# Mutations in a nanobody designed against a DUF971 domain-containing protein

The target is a DUF971 domain-containing protein from Myxococcota.

Target sequence: MSETIQPVEIHAPQGAQRLEIVWEDGVRAGYSHRVLRGFCPCAKCQGHQGPIQWLEYIEAYPPEKLLIDEIFEVGSYAIGFKFSDGHSTGIYRYGLLRALTGLEGRSFEQLRTVSFER

Starting nanobody, numbered sequentially along the chain: QVQLVESGGGSVQAGGSLRLSCAASGSLSSFKAMAWFRQAPGKGREGVAVILSVKIYLDAVKGRFTISQDNAKNTLYLQMNSLKPEDTAMYYCAATNSPKIRLTSEYDDPDGYWGQGTQVTVSS

Co-folded model of the target and the binder:
Amino acid sequence: MSETIQPVEIHAPQGAQRLEIVWEDGVRAGYSHRVLRGFCPCAKCQGHQGPIQWLEYIEAYPPEKLLIDEIFEVGSYAIGFKFSDGHSTGIYRYGLLRALTGLEGRSFEQLRTVSFER
Amino acid sequence: QVQLVESGGGSVQAGGSLRLSCAASGSLSSFKAMAWFRQAPGKGREGVAVILSVKIYLDAVKGRFTISQDNAKNTLYLQMNSLKPEDTAMYYCAATNSPKIRLTSEYDDPDGYWGQGTQVTVSS
Repeated sequence: MSETIQPVEIHAPQGAQRLEIVWEDGVRAGYSHRVLRGFCPCAKCQGHQGPIQWLEYIEAYPPEKLLIDEIFEVGSYAIGFKFSDGHSTGIYRYGLLRALTGLEGRSFEQLRTVSFER
Repeated sequence: QVQLVESGGGSVQAGGSLRLSCAASGSLSSFKAMAWFRQAPGKGREGVAVILSVKIYLDAVKGRFTISQDNAKNTLYLQMNSLKPEDTAMYYCAATNSPKIRLTSEYDDPDGYWGQGTQVTVSS
């Protein structure tokens, strides 16, 4: 039996440009706000079909547009964020959040080469 | 009606620890979220930590604080370590059925419950 790994803790320092997630399997991972925003899964960002891809226009965002103003749960399967650019429509299933592990610190060129299932 | 009563505040030297408690008259497990907020003199109220189905640390305190809940004792806790003068504030316990948590503004759930607060003062 395979279970979706779920988050246990989220550490979201105000004014920071990253958050941490502690996963139920003990993994502790950091996620830059830019990576989270740049892989926003919503239809406005990604269209209605195809994989979730890096949003190149996020590369030019100043840090002030990448603050996380709100975190909210969606059912028992996802988390949403409201970013300081006003964007709040992304629903990040836990599988997506987990798949974004390890992308913090990657170059924009590297981020352009990866994609994720919806 | 649910009443929330904070305790455990006080004065402590920098580097010290305090454990805040929030006792509830009703079952804490009936709420969607439990949280600690704080308000320093001359500043707005800010979030410190929230328990939902996941724990969220809204954290100017850089990992020094830990939120926890003991449902058998119907009590919410905030363990505060390595205290600094900047942590001086009135600390409030809150409970709500709203799934939405604000990181950068005063929490304003009109259906939420708030305690009266407990003062924490950290001297250098």

All structures and changes in binding described here are computed predictions, not laboratory measurements.

(1) With valine in place of the binder's Lys100 and tyrosine in place of Ile101, both in CDR3, the mutant ranks lower than the starting design. Originally, Lys100 forms a salt bridge with target Glu70, and Ile101 shares a backbone hydrogen bond with target Ile71. The mutant cannot be placed reliably on the target, so its contacts are unknown. Valine cannot form the salt bridge, and tyrosine may crowd the paired backbones, but their effects cannot be separated.

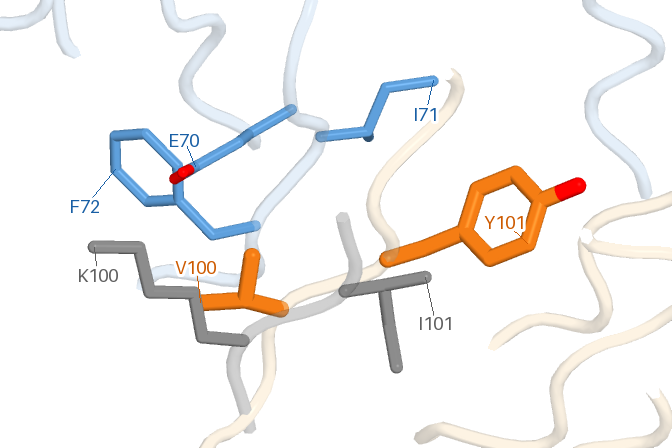
Valine in place of Lys100 and tyrosine in place of Ile101, with old side chains gray, new ones orange and target Glu70, Ile71 and Phe72 blue. Dashes in these pictures mark polar contacts in a single prediction; only those that persist from model to model count as bonds in the text.

(2) Threonine in place of Ile56 in CDR2, together with serine in place of Thr104 in CDR3, is predicted to weaken binding greatly. Ile56 rests against target Ile10 and Ile71, whereas Thr104 only grazes the target. No dependable pose emerges for the mutant. Putting a smaller, polar side chain into a cluster of isoleucines seems the likelier cause, although neither mutation is tested alone.

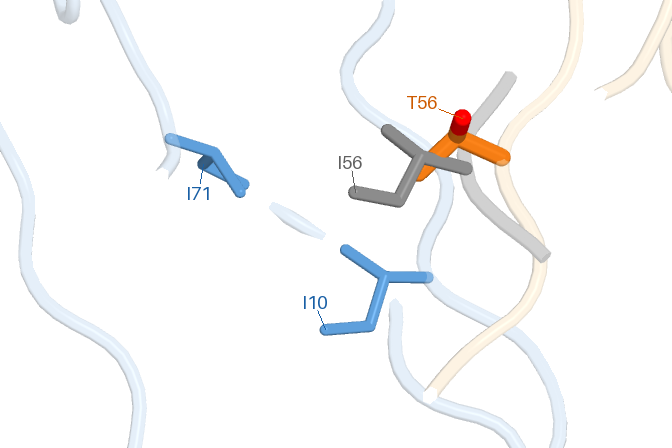
Threonine in place of Ile56, beside target Ile10 and Ile71.

(3) A mutant with alanine in place of Ser53, leucine in place of Tyr57, glutamine in place of Lys100 and serine in place of Arg102 is inferior by the score to the starting design. Its pose is uncertain, but the new side chains cannot reproduce the hydrogen bond from the Ser53 hydroxyl to target Glu73, or the salt bridges from Lys100 and Arg102 to target Glu70. The Tyr57 ring, which lies against target Glu9 and His11, is also gone. Any of these losses could contribute.

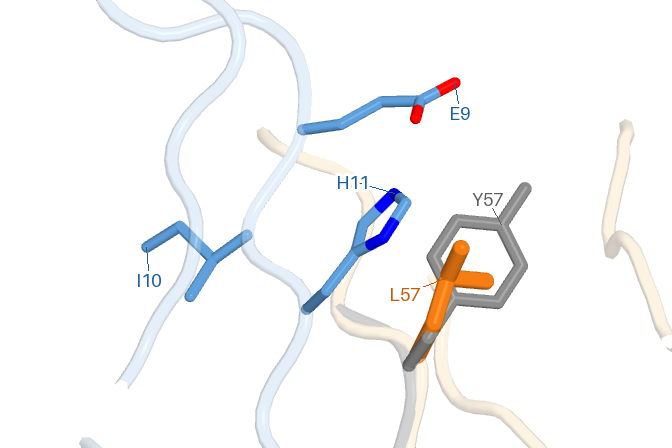
Leucine in place of Tyr57, with target Glu9, Ile10 and His11.

(4) Methionine in place of the binder's Tyr57 is predicted to be harmless, ranking about level with the starting design, which remains the running best. Met57 keeps the backbone hydrogen bonds to target Ile10 and Ala12 and still lies against His11, though no longer against Glu9. Elsewhere, the binder gains contacts with target Glu70 and Glu73. This suggests that position 57 can do without a ring while its backbone pairing survives.

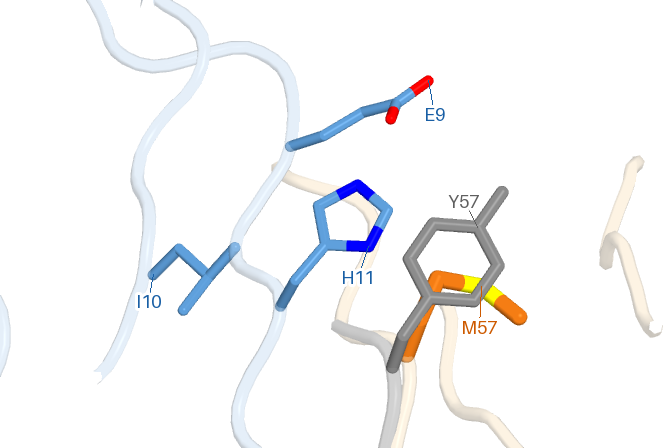
Methionine in place of Tyr57, with target Glu9, Ile10 and His11.

(5) Methionine in place of Leu58 in CDR2 and glutamine in place of Thr104 in CDR3 are together predicted to strengthen binding. Both original residues merely brush the target. Met58 now makes a backbone hydrogen bond with target Gln14, while Gln104 hydrogen-bonds to the backbone of target Ile68 and rests against Asp69. Glutamine's longer reach plausibly helps, though either mutation could be responsible. Both are carried forward in the running best.

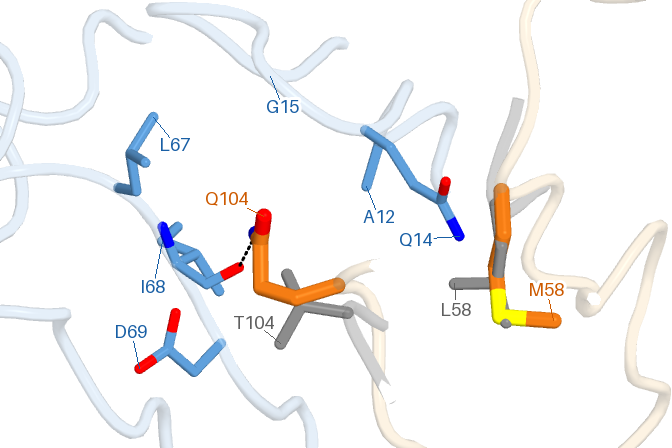
Glutamine in place of Thr104 and methionine in place of Leu58, with target Ala12, Gln14, Ile68 and Asp69.

(6) With isoleucine in place of the binder's Leu28, phenylalanine in place of Val54, alanine in place of Pro99 and valine in place of Ile101, predicted binding is much stronger. Like valine, Phe54 contacts target Pro7, Val8 and Ile10, but it exchanges Glu9 for Ile79, and may fill this hydrophobic patch better. Ala99 gains a backbone hydrogen bond with target Glu73, perhaps because alanine has the amide hydrogen that proline lacks. Val101 preserves the bond to target Ile71, Ile28 in CDR1 makes no lasting contact, and Ser53 loses its backbone bond to target Glu73. No single mutation can take the credit, and all four pass into the running best.

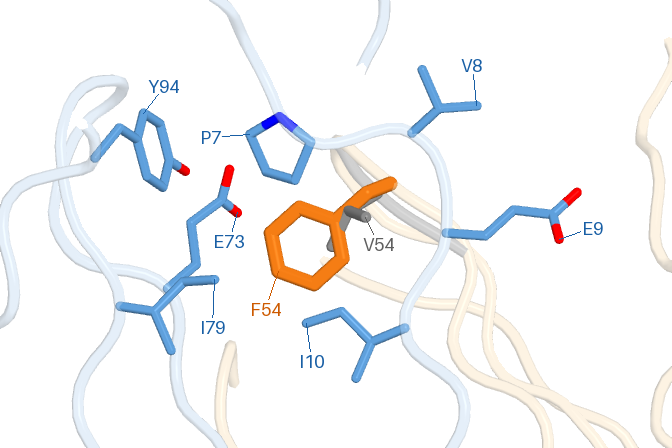
Phenylalanine in place of Val54, among target residues including Pro7, Val8, Ile10 and Ile79.

(7) The mutant carrying isoleucine in place of Ser53, leucine in place of Ile56 and methionine in place of both Leu103 and Gln104 ranks far lower than the running best. It has no trustworthy pose. The mutations remove the side chains that hydrogen-bond to target Glu73 and Ile68, and reshape two that meet target Ile71, those of Ile56 and Leu103. Hydrophobic character alone apparently does not suffice across these positions.

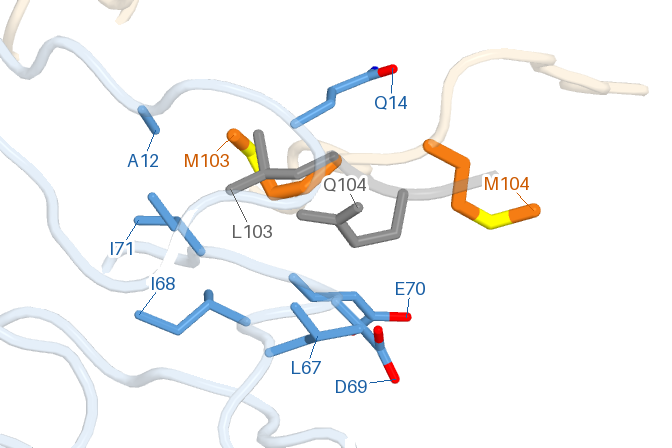
Methionine in place of both Leu103 and Gln104, with target Ala12, Gln14 and Leu67 to Ile71.

(8) Lysine in place of Leu52 and serine in place of Phe54, both in CDR2, are jointly predicted to be very harmful. Leu52 has only a glancing contact with target Glu73, whereas Phe54 covers target Pro7, Val8, Ile10 and Ile79. The mutant's placement is unresolved, so there is no evidence that lysine pairs with the glutamate. Loss of the ring is the more probable cause, since serine is too small and polar to cover that patch.

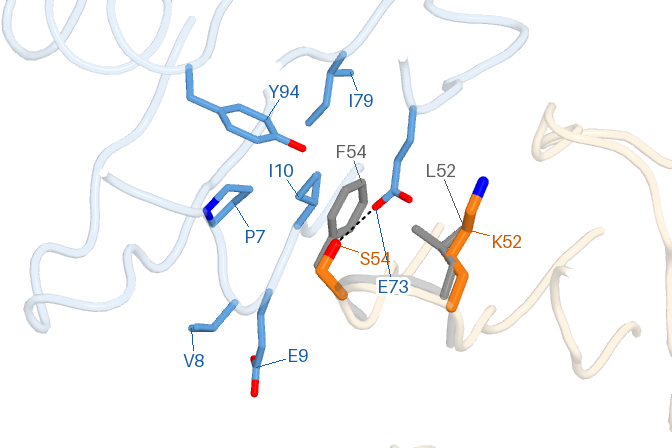
Serine in place of Phe54 and lysine in place of Leu52, with target Pro7 to Ile10, Glu73 and Ile79.

(9) Asparagine in place of the binder's Phe54, with no other mutation, makes predicted binding much weaker. Asn54 holds no persistent contact with the target, and the binder's Asp59 and Lys100 lose their packing against target Pro13 and Phe72, respectively. This mutant isolates position 54. It suggests that the hydrophobic ring is an anchor that also steadies other parts of the interface, which a polar amide cannot do.

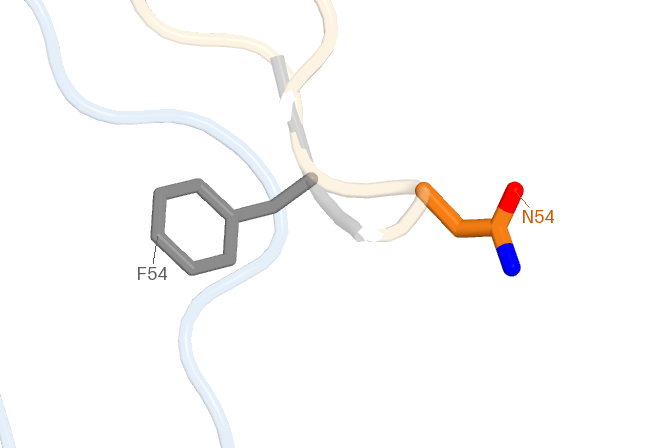
Asparagine in place of Phe54, with the earlier binder laid onto the new pose and no target residue near enough to draw.

(10) Alanine in place of Leu103 in CDR3 gives a mutant that is far inferior by the score. Leucine nestles among target Ala12, Ile68, Asp69 and Ile71, and its backbone pairs with that of Asp69. Alanine retains only a faint touch on Asp69. The hydrogen bond disappears even though alanine has the same backbone groups, so the larger side chain probably holds this stretch of the loop in position.

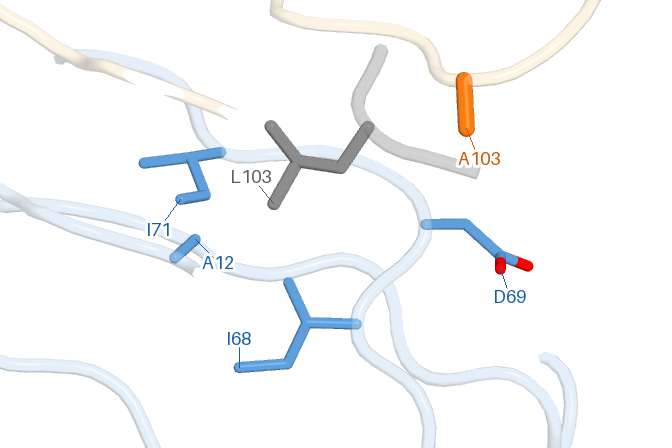
Alanine in place of Leu103, with target Ala12, Ile68, Asp69 and Ile71.

(11) Aspartate in place of Glu106 in CDR3 gives a mutant that is far superior by the score, and it becomes the running best. The mutation keeps the negative charge and shortens the side chain by one methylene group. Neither residue engages the target consistently, so the contacts at this position do not explain the gain. An effect on the loop's conformation is possible but remains conjecture.

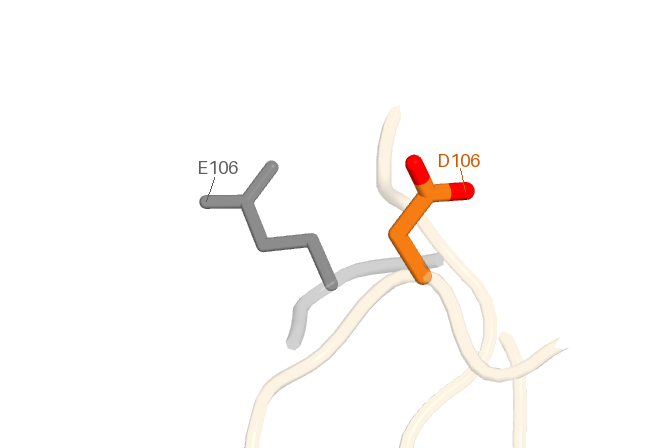
Aspartate in place of Glu106, with no target residue near enough to draw.

(12) Valine in place of Ala99 and aspartate in place of Leu103, both in CDR3, are predicted to weaken binding sharply. Asp103 gives up leucine's packing and backbone bond and only skims target Gln14. The loop appears to slip by two residues: the backbone partner of position 99 moves from target Glu73 to Ile71, and that of Val101 from target Ile71 to Asp69. A carboxylate probably suits leucine's largely hydrophobic site poorly, particularly beside target Asp69, although Val99 may also favor the slip.

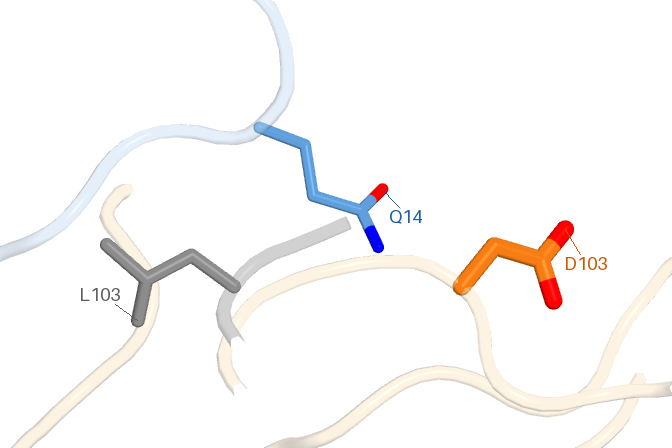
Aspartate in place of Leu103, near target Gln14, with the earlier binder laid onto the new pose.

(13) Leucine in place of Met34 in CDR1 leaves predicted binding essentially unchanged. Neither side chain has a stable contact with the target, and exchanging similar hydrophobic residues outside the interface plausibly disturbs little. The running best keeps Met34.

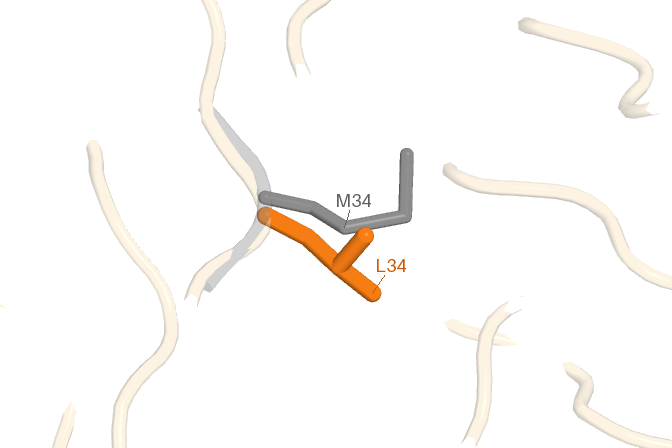
Leucine in place of Met34, with no target residue close enough to appear.

(14) With leucine in place of Phe54, lysine in place of Tyr57, leucine in place of Ala99 and serine in place of Lys100, the mutant ranks far lower. The binder shifts on the target. Leu54, although hydrophobic, does not hold the patch that phenylalanine occupies, and the backbone bonds from Lys55 to target Val8 and from position 99 to target Glu73 are lost. Ser100 offers target Glu70 a hydrogen bond instead of a salt bridge. Lys57 gains a salt bridge with target Glu9, which evidently does not offset the other changes.

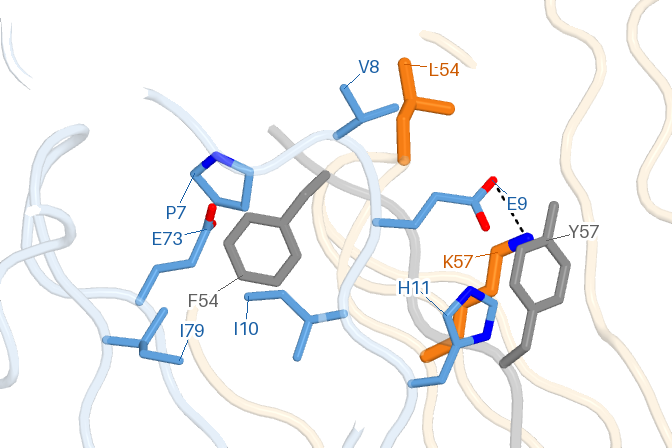
Lysine in place of Tyr57 and leucine in place of Phe54, with target Pro7 to His11, Glu73 and Ile79.

(15) The combination of tyrosine in place of the binder's Phe54, leucine in place of both Ile56 and Asp59, and isoleucine in place of Leu103 is predicted to be very harmful. The modelled complex is too uncertain to yield contacts. In the running best, Asp59 hydrogen-bonds to the backbone of target Gln14 and Gly15, which a leucine side chain cannot do. The other mutations look conservative, but adding a hydroxyl or moving a branch point may spoil the fit at three packing sites.

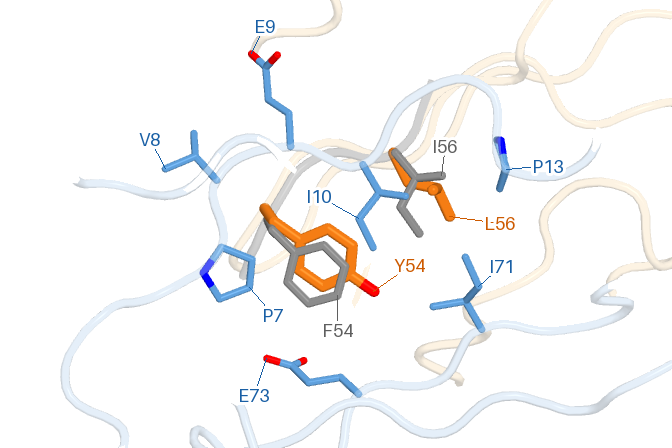
Tyrosine in place of Phe54 and leucine in place of Ile56, laid onto the earlier design's pose, with target Pro7 to Ile10 and Ile71.

(16) Tyrosine in place of the binder's Leu52, arginine in place of Lys100, serine in place of Arg102 and glycine in place of Gln104 make predicted binding much weaker. Tyr52 gains packing against target Phe72 and Glu73, Arg100 keeps the salt bridge with target Glu70, and Ser102 still touches that glutamate. However, Gly104 loses the hydrogen bond to target Asp69, and the binder's Tyr57, Ala99 and Val101 lose backbone bonds to target Ala12, Glu73 and Ile71, respectively. These losses probably outweigh the new packing, though the mutation responsible is unknown.

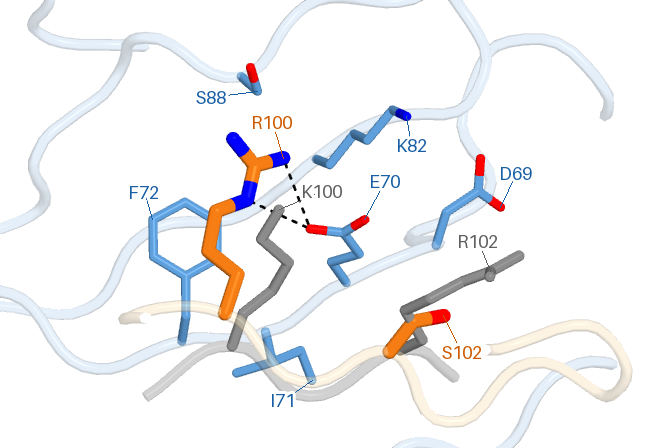
Arginine in place of Lys100 and serine in place of Arg102, with target Asp69 to Phe72, Lys82 and Ser88.

The best design overall is mutant 11, which ranks far higher than the starting nanobody and has a confidently predicted interface. It differs from the start by carrying Ile28, Phe54, Met58, Ala99, Val101, Gln104 and Asp106.

Final sequence: QVQLVESGGGSVQAGGSLRLSCAASGSISSFKAMAWFRQAPGKGREGVAVILSFKIYMDAVKGRFTISQDNAKNTLYLQMNSLKPEDTAMYYCAATNSAKVRLQSDYDDPDGYWGQGTQVTVSS

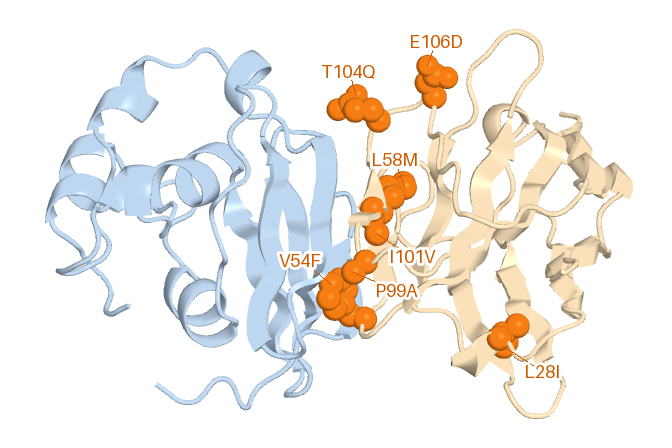
The whole final complex, with the target pale blue, the binder pale orange and the side chains that differ from the start as orange spheres.

The predictions favor a binder that pairs its backbone with two stretches of this target. In CDR2, Lys55 and Tyr57 bond to target Val8, Ile10 and Ala12, and in CDR3, Ala99, Val101 and Leu103 bond to target Glu73, Ile71 and Asp69. Single mutations support two hydrophobic anchors: phenylalanine at binder position 54 and leucine at 103. Contacts and combined mutations point, less firmly, to isoleucine at 56, a small residue at 99, a positive charge at 100 facing target Glu70, and hydrogen-bonding side chains at 53, 59 and 104. The binder's Lys32 and Lys62 add salt bridges to target Glu73 and Glu20, respectively. Position 57 accepts methionine as well as tyrosine, and aspartate is preferred to glutamate at 106 for reasons that remain unclear. The predictions disfavor small or polar residues at the anchors, several simultaneous changes of shape at the packing sites, and side-chain contacts gained at the expense of backbone pairing.